The target is cytochrome c from Pseudomonadota.

Target sequence: MRLKTHFCTTALIALSASLLACQEPAEPEAPVPGRWYTATQASSGEGLFQAHCASCHGDRAQGLAEDWRKTDADGNYPPPPLNGSAHAWHHPMAVLQRTIVNGGAPVSGVMPGFGETLSEAEVRAVIAYFQSLWADETYARWQEINAR

Starting minibinder sequence: GEDNYEEAMKEFLKKVQKELDENLPELSKEEKENILKAAKKRAKKQGLKTKEELDKYFDEYKDMIIFPPF

Computed backbone of the complex, before any changes:
């Protein structure tokens, strides 16, 4: 005679388990069709590009100089377009990444390096953003270069 | 010496010229000359003094020399 005192205890354990069990891992986002990057990578890369790159390259990576092919008296190029209209598409991913990480220093260019500022994932996101501005034909030519 | 440096630089620029002609044939003579002038100035800024240094620089960076990426 006497009720068992376990009625509230069972309810508390069940409540705790339900809070943890409601978390399912998100499905990985698929890449943009025909591209290596996801829409999220390109979108986050836009923010990073605006913060770190746009003041020199333009907010749509269009370049800011009248003629990006013309060097100054010291032999320095202005920051070029990265929107596919200049040379960025000639370079495989590894070269694009190293150029952002190291800047222009290895070839006496004036672009700062971003390896102390941007993580590897953030560098890839910046590249995703400016590649998202490339016409499909330009991206396909780059993809062939990148596969070699 | 100095003659050896000038000979090494001449050979370096000849290799850059060859890469421009093979990869960017559509560029005008003037545009290729501007790239060569920039390549020479940039190699000097790197402090490259010998044929061995110029050859290693070319072999490692030729794509960035003819296609300045940034």
């Amino acid at each position: 005679m006497r009720l068992k005192t376990h009625f509230c205890t069972t309810a508390l354990i069940a409540l705790s388990a339900s809070l943890l069990a409601c978390q399912e891992p998100a499905e990985p986002e698929a890449p943009v069709p025909g591209r290596w990057y996801t829409a999220t990578q390109a979108s986050s890369g836009e923010g990073l590009f605006q913060a770190h790159c746009a003041s020199c390259h333009g907010d749509r990576a269009q370049g800011l100089a009248e003629d990006w092919r013309k060097t100054d008296a010291d032999g320095n190029y202005p920051p070029p377009p990265l929107n596919g209209s200049a040379h960025a598409w000639h370079h495989p991913m590894a070269v694009l990444q190293r150029t952002i990480v190291n800047g222009g220093a290895p070839v006496s260019g004036v672009m700062p390096g971003f390896g102390e500022t941007l993580s590897e994932a953030e560098v890839r996101a910046v590249i995703a953003y400016f590649q998202s501005l490339w016409a499909d034909e330009t991206y396909a030519r780059w993809q062939e270069i990148n596969a070699r | 010496g100095e003659d050896n440096y000038e000979e090494a630089m001449k050979e370096f620029l000849k290799k850059v010229q060859k890469e421009l002609d093979e990869n960017l044939p559509e560029l005008s003579k003037e545009e290729k000359e501007n790239i060569l002038k920039a390549a020479k100035k940039r190699a000097k800024k790197q402090g490259l003094k010998t044929k061995e240094e110029l050859d290693k620089y070319f072999d490692e960076y030729k794509d960035m020399i003819i296609f300045p990426p940034f």

All structures and binding outcomes here are computed predictions, not laboratory measurements.

Is the predicted effect of the binder change D63Q on affinity positive, negative, or null?

Result: Null. Asp63, in the binder's third helix, only grazes the target's His91, and glutamine does the same. The charge seems to matter little at so marginal a contact, and the starting design stays.

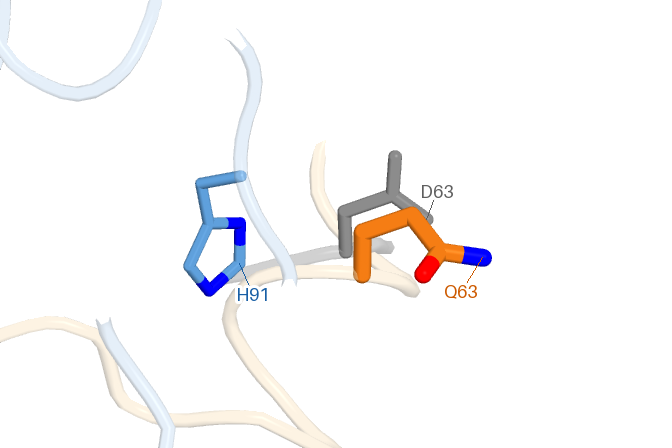
D63Q beside the target's His91, with the old side chain gray, the new one orange and target residues blue. Here and below, any dashes link polar atoms that lie close in one sampled model; a bond that most other predictions lack is treated as absent in the text.

For predicted binding, is the R42K/F67Y/P68A variant an upgrade or a downgrade?

Result: A downgrade. Arg42, in the binder's second helix, originally rests against the target's Tyr77, Val107 and Ser108. In the binder's tail loop, Phe67 meets target His87, His90 and His91, while Pro68 meets target Tyr77. The variant cannot be placed reliably, so no single change can be blamed, and none is kept.

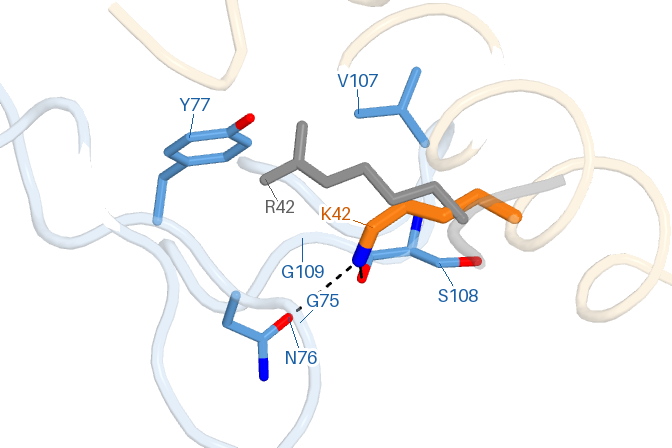
R42K with the target's Tyr77, Val107 and Ser108.

Does M64E strengthen or weaken the modelled complex?

Result: It strengthens it. Met64, in the binder's third helix, touches target Val107. Glutamate keeps that contact, reaches target Val95 and forms a salt bridge with target Arg98, which also gains a hydrogen bond to the backbone of binder Glu60. Pairing opposite charges probably drives the gain. M64E is carried forward.

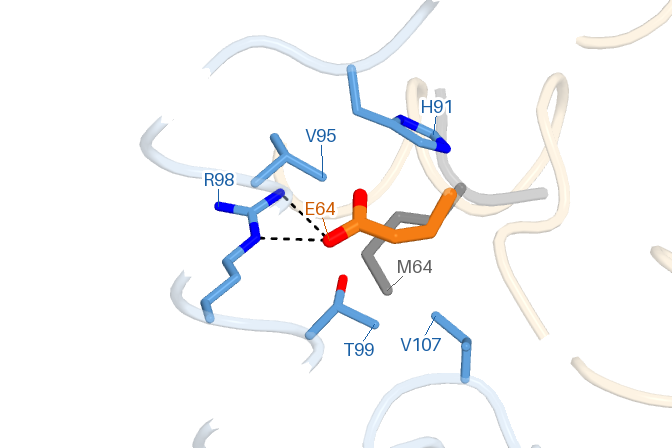
M64E with the target's Val95, Arg98 and Val107.

Does predicted binding survive A38K intact?

Result: No, it weakens sharply relative to the best design so far. The binder's Ala38, in the second helix, sits against target Tyr77, whereas lysine hardly touches the ring. The salt bridge from binder Glu31 to target Arg69 also disappears, and binder Tyr57 and Tyr61 lose their packing against target Val107. A long, charged side chain apparently fits poorly where a methyl group sat.

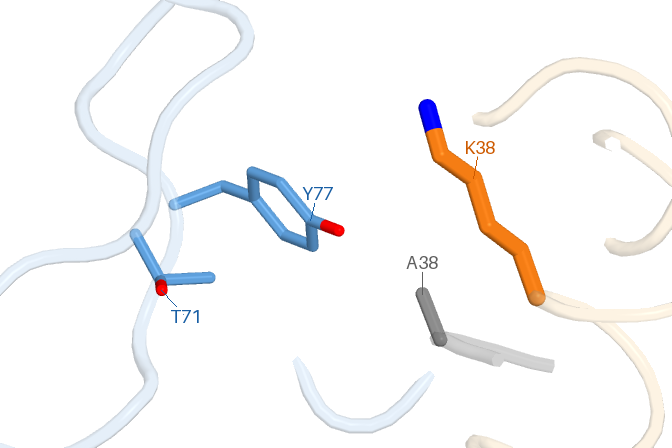
A38K with the target's Thr71 and Tyr77.

Consider R42K alone. Is it expected to raise, lower, or preserve binding?

Result: It lowers predicted binding. The binder's Lys42 hydrogen-bonds to target Asn76 and Ser108, but gives up arginine's packing against target Tyr77 and Val107 and its bond to the Val107 backbone. Since the charge is unchanged, arginine's broad, flat end is probably what suits this site.

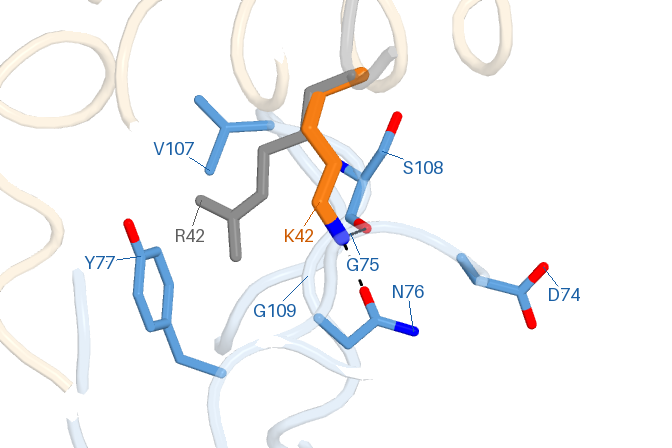
R42K with the target's Asn76, Tyr77, Val107 and Ser108.

What does Q46L/D63L/E64Y do to the computed interaction?

Result: It loosens it. Gln46, in the binder's second helix, hydrogen-bonds to target Ser108 and the backbone of Ala105 and Pro106, whereas leucine offers only packing. Binder Leu63 loses contact with target Val95, and binder Tyr64 trades the salt bridge with target Arg98 for contacts with Thr99. The lost polar pairings may outweigh the new contacts, though the changes cannot be separated.

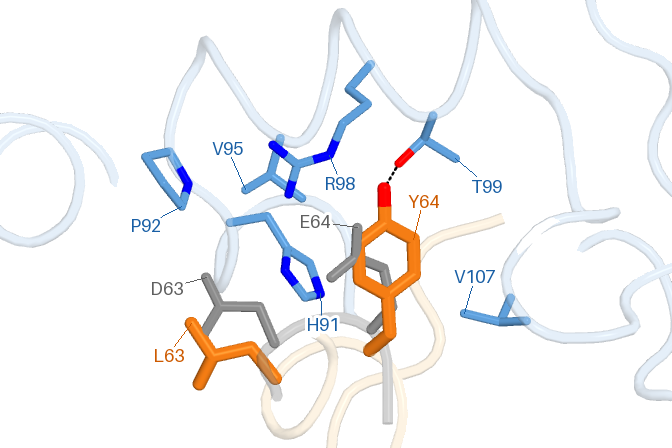
E64Y and D63L with the target's His91, Val95, Arg98 and Thr99.

Is the effect of E31D/I35V/R42L on predicted affinity positive, negative, or null?

Result: Negative. All three changes shorten side chains in the binder's second helix. Asp31 loses the salt bridge to target Arg69, Val35 loses a faint contact with target Tyr77, and Leu42 retains only packing against target Val107. Insufficient reach is a plausible shared cause.

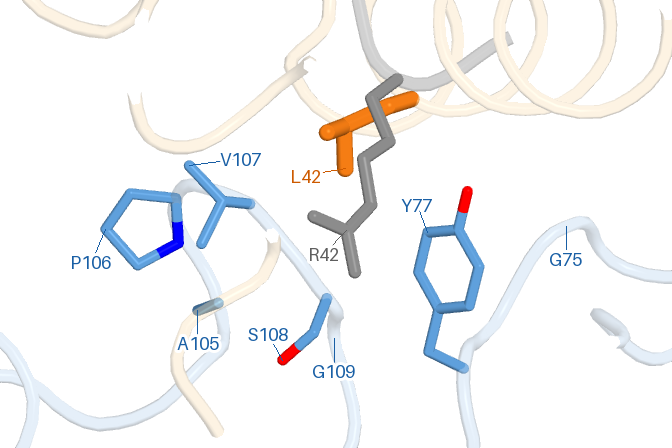
R42L with the target's Tyr77, Val107 and Ser108.

For modelled binding, is the E31K variant an upgrade or a downgrade?

Result: A large downgrade. The binder's Glu31 pairs with the target's Arg69, and lysine puts a positive charge beside that same arginine. Turning attraction into repulsion is the likely reason.

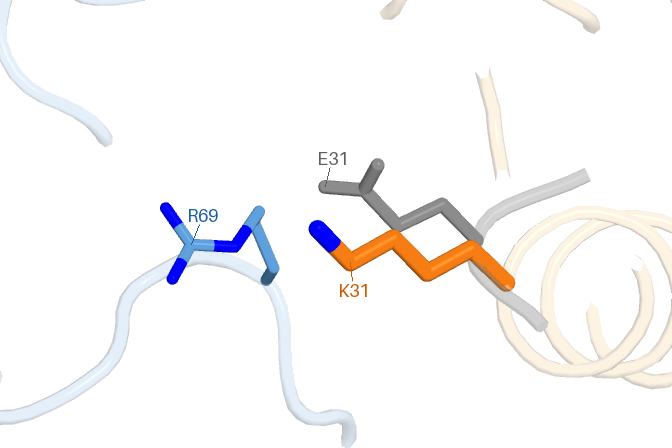
E31K with the target's Arg69.

Does Y61K strengthen or weaken the predicted complex?

Result: It weakens it greatly. Tyr61, in the binder's third helix, lies against target Pro106 and Val107. Lysine keeps only the valine contact and brings its positive charge near target Arg98, which loses its hydrogen bond to binder Glu60. Both repulsion and the missing ring may contribute.

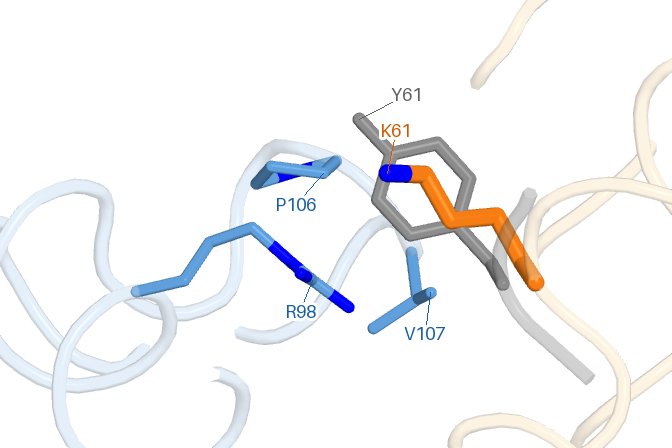
Y61K with the target's Arg98, Pro106 and Val107.

Is binding expected to survive P68Y intact?

Result: No, it weakens. The binder's Pro68 nestles against target Tyr77, but tyrosine finds no lasting partner. The binder shifts, and its third helix loses contacts with target Val95, Arg98 and Val107. Proline's compact, rigid ring may help hold the tail in position.

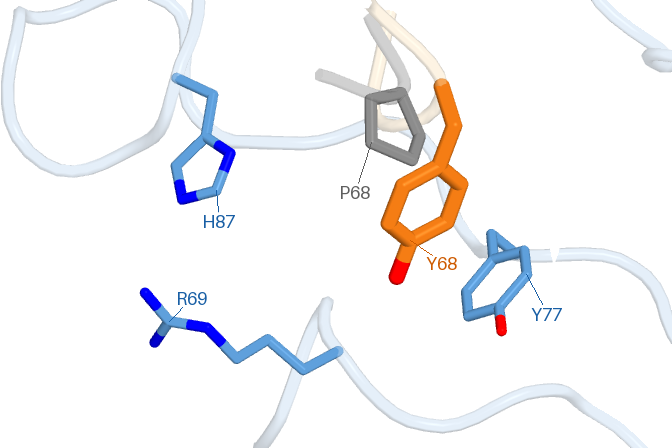
P68Y with the target's Arg69, Tyr77 and His87.

Consider Y57W. Does it raise, lower, or preserve predicted binding?

Result: It raises it. In the binder's third helix, tryptophan keeps tyrosine's packing against target Val107 and adds a hydrogen bond to the backbone of target Pro106. Its broad ring, which carries an NH donor, seems suited to doing both at once. Binder Tyr61 also gains contact with target Arg98. Y57W joins M64E in the best design so far.

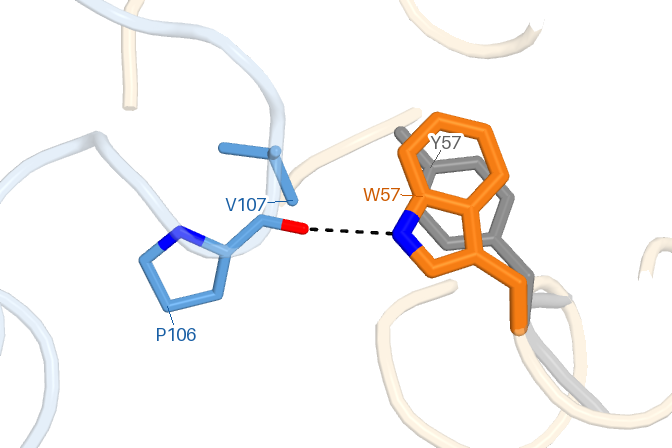
Y57W with the target's Pro106 and Val107.

What does L24Q/D63E/E64W do to the modelled interaction?

Result: It loosens it considerably. Leu24, in a binder loop, rests on target His87, which glutamine only brushes. Binder Glu63 scarcely reaches target Val95, and binder Trp64 keeps target Val107 but loses Val95 and the Arg98 salt bridge. Losing that charge pair is a reasonable suspect, although this variant does not isolate it.

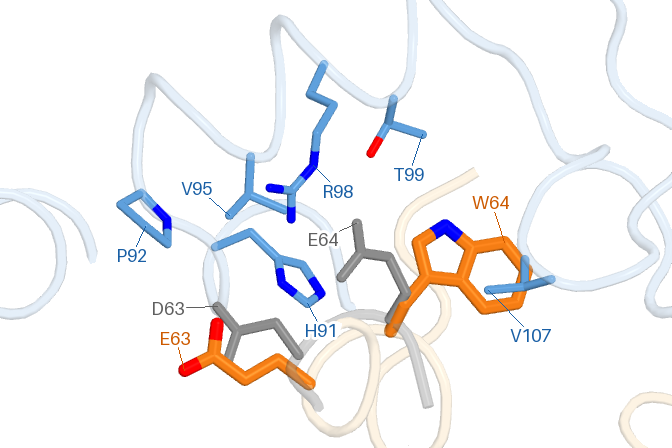
E64W and D63E with the target's His91, Val95, Arg98 and Val107.

Is the computed effect of Q46D on affinity positive, negative, or null?

Result: Strongly negative. The binder's Asp46 still hydrogen-bonds to target Ser108, but no longer to the backbone of target Ala105 and Pro106. Glutamine can donate hydrogen bonds to backbone oxygens, while aspartate confronts them with a negative charge. That mismatch may cost more than the missing bonds themselves.

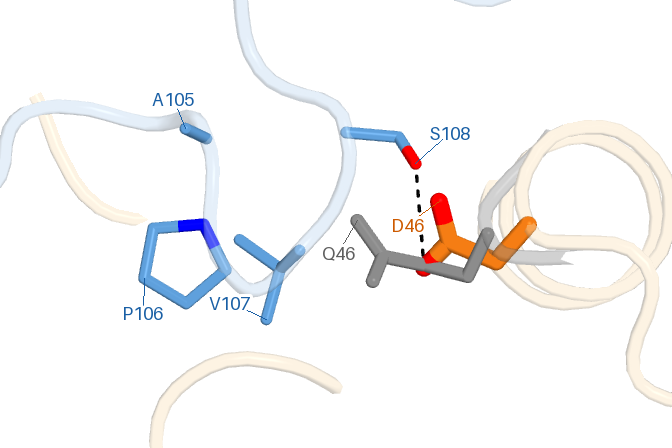
Q46D with the target's Ala105, Pro106 and Ser108.

For predicted binding, is the L24I/Y61Q/E64D variant an upgrade or a downgrade?

Result: A steep downgrade. Beforehand, binder Leu24 touches target His87, while binder Tyr61 and Glu64 together engage target Val95, Arg98, Pro106 and Val107. Removing the ring and shortening the acid could undermine this patch, but the variant's placement is too uncertain for contacts to explain the outcome.

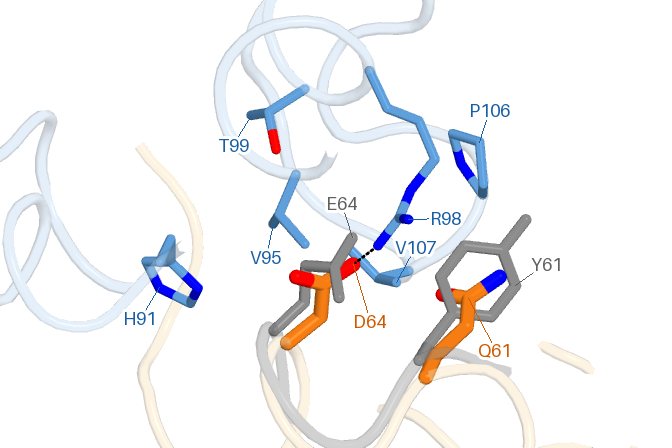
E64D and Y61Q with the target's Val95, Arg98, Pro106 and Val107.

Does R42S strengthen or weaken the modelled complex?

Result: It weakens it. The binder's Ser42 still hydrogen-bonds to target Val107 and Ser108, but lacks arginine's packing against them and against target Tyr77. As with lysine, hydrogen bonds do not appear to make up for the lost surface.

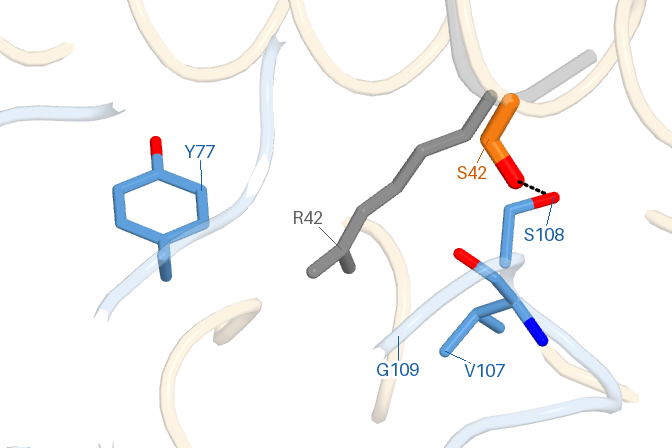
R42S with the target's Tyr77, Val107 and Ser108.

Does predicted binding survive D63Q/P69I/F70R intact?

Result: Yes, and it improves greatly. The binder's tail changes partners. Its Pro69 lies against target Trp68, Tyr77 and Pro80, whereas isoleucine meets target His91, Thr99 and Val107. Its Phe70 touches target His91, Leu96 and Thr99, whereas arginine lies along target Pro78, Pro79, Val110 and Met111, pairing backbone to backbone with the last two. Binder Gln63 keeps target Val95 and adds Pro92 and a hydrogen bond to His91. Because D63Q alone is neutral in the starting design, the rearranged tail is the likelier cause, though no one change can be credited. All three are carried forward.

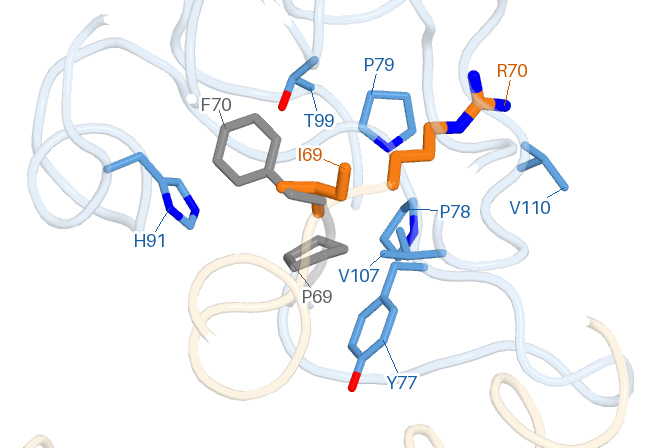
F70R and P69I, with the old binder laid onto the new pose, near the target's Pro78, Pro79, His91, Thr99, Val107 and Val110.

Consider L24Q/Q46K/Q63D. Does it raise, lower, or preserve computed binding?

Result: It preserves it. Binder position 24 stays marginal, grazing target His87 instead of His90. Binder Lys46 loses glutamine's side-chain hydrogen bonds, but leans on target Pro106 and keeps a backbone bond to target Ser108. Binder Asp63 retains only target Val95. The lost contacts seem dispensable or compensated here, and the best design so far is unchanged.

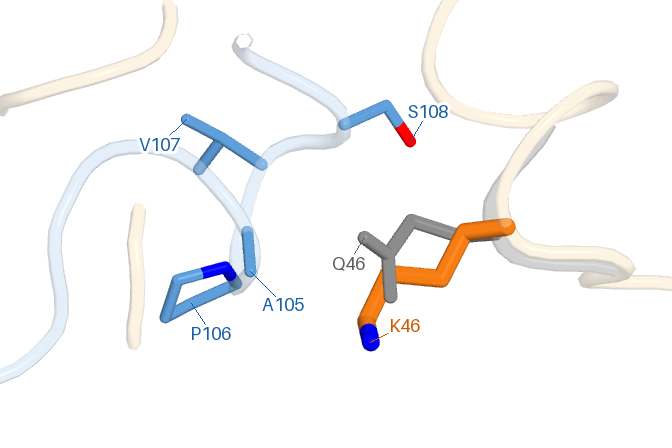
Q46K with the target's Ala105, Pro106 and Ser108.

What does L24W do to the predicted interaction?

Result: It loosens it markedly. Where the binder's Leu24 only skims target His90, tryptophan presses against target His90 and Ile145. Elsewhere, however, binder Arg42 loses its hydrogen bond to target Val107, binder Ile69 leaves that valine, and binder Tyr61 leaves target Arg98. Bulk at the edge may unsettle the center of the interface.

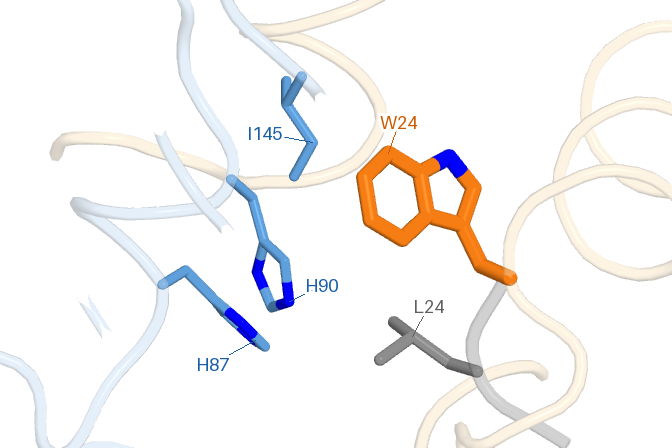
L24W with the target's His87, His90 and Ile145.

The best design overall carries Y57W/D63Q/M64E/P69I/F70R. It is predicted to bind far better than the starting design, and its interface is modelled with confidence.

Final sequence: GEDNYEEAMKEFLKKVQKELDENLPELSKEEKENILKAAKKRAKKQGLKTKEELDKWFDEYKQEIIFPIR

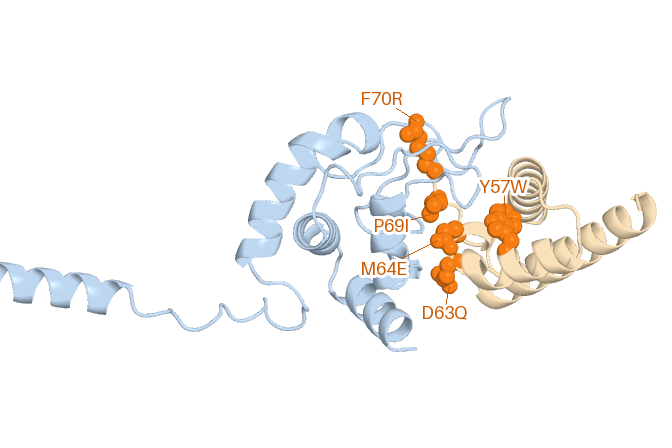
The whole final complex, with the target pale blue, the binder pale orange and the side chains that differ from the start as orange spheres.

What does this target want from a binder?

The predictions favor surrounding the target loop from Ala105 to Ser108, especially Val107. On the binder, that means arginine at 42 for packing and hydrogen bonding, tryptophan at 57, an aromatic ring at 61, and glutamine at 46, where lysine is tolerated in one combination. Compact binder residues, Ala38 and Pro68, suit the target's Tyr77.

They also favor acids facing the target's arginines: binder Glu64 for target Arg98, and binder Glu31 for target Arg69, although the latter pair is not among the final design's main contacts. In the binder's tail, Phe67 covers the target's histidines, and Ile69 with Arg70, introduced alongside Gln63, gives the preferred arrangement, including backbone pairing with target Val110 and Met111.

The predictions argue against lysine at binder positions 31, 38 or 61, aspartate at 46, bulky rings at 24 or 68, and replacing Arg42, even with lysine. Variants that give up Glu64 for tyrosine, tryptophan or aspartate also fare worse, though each carries other changes too.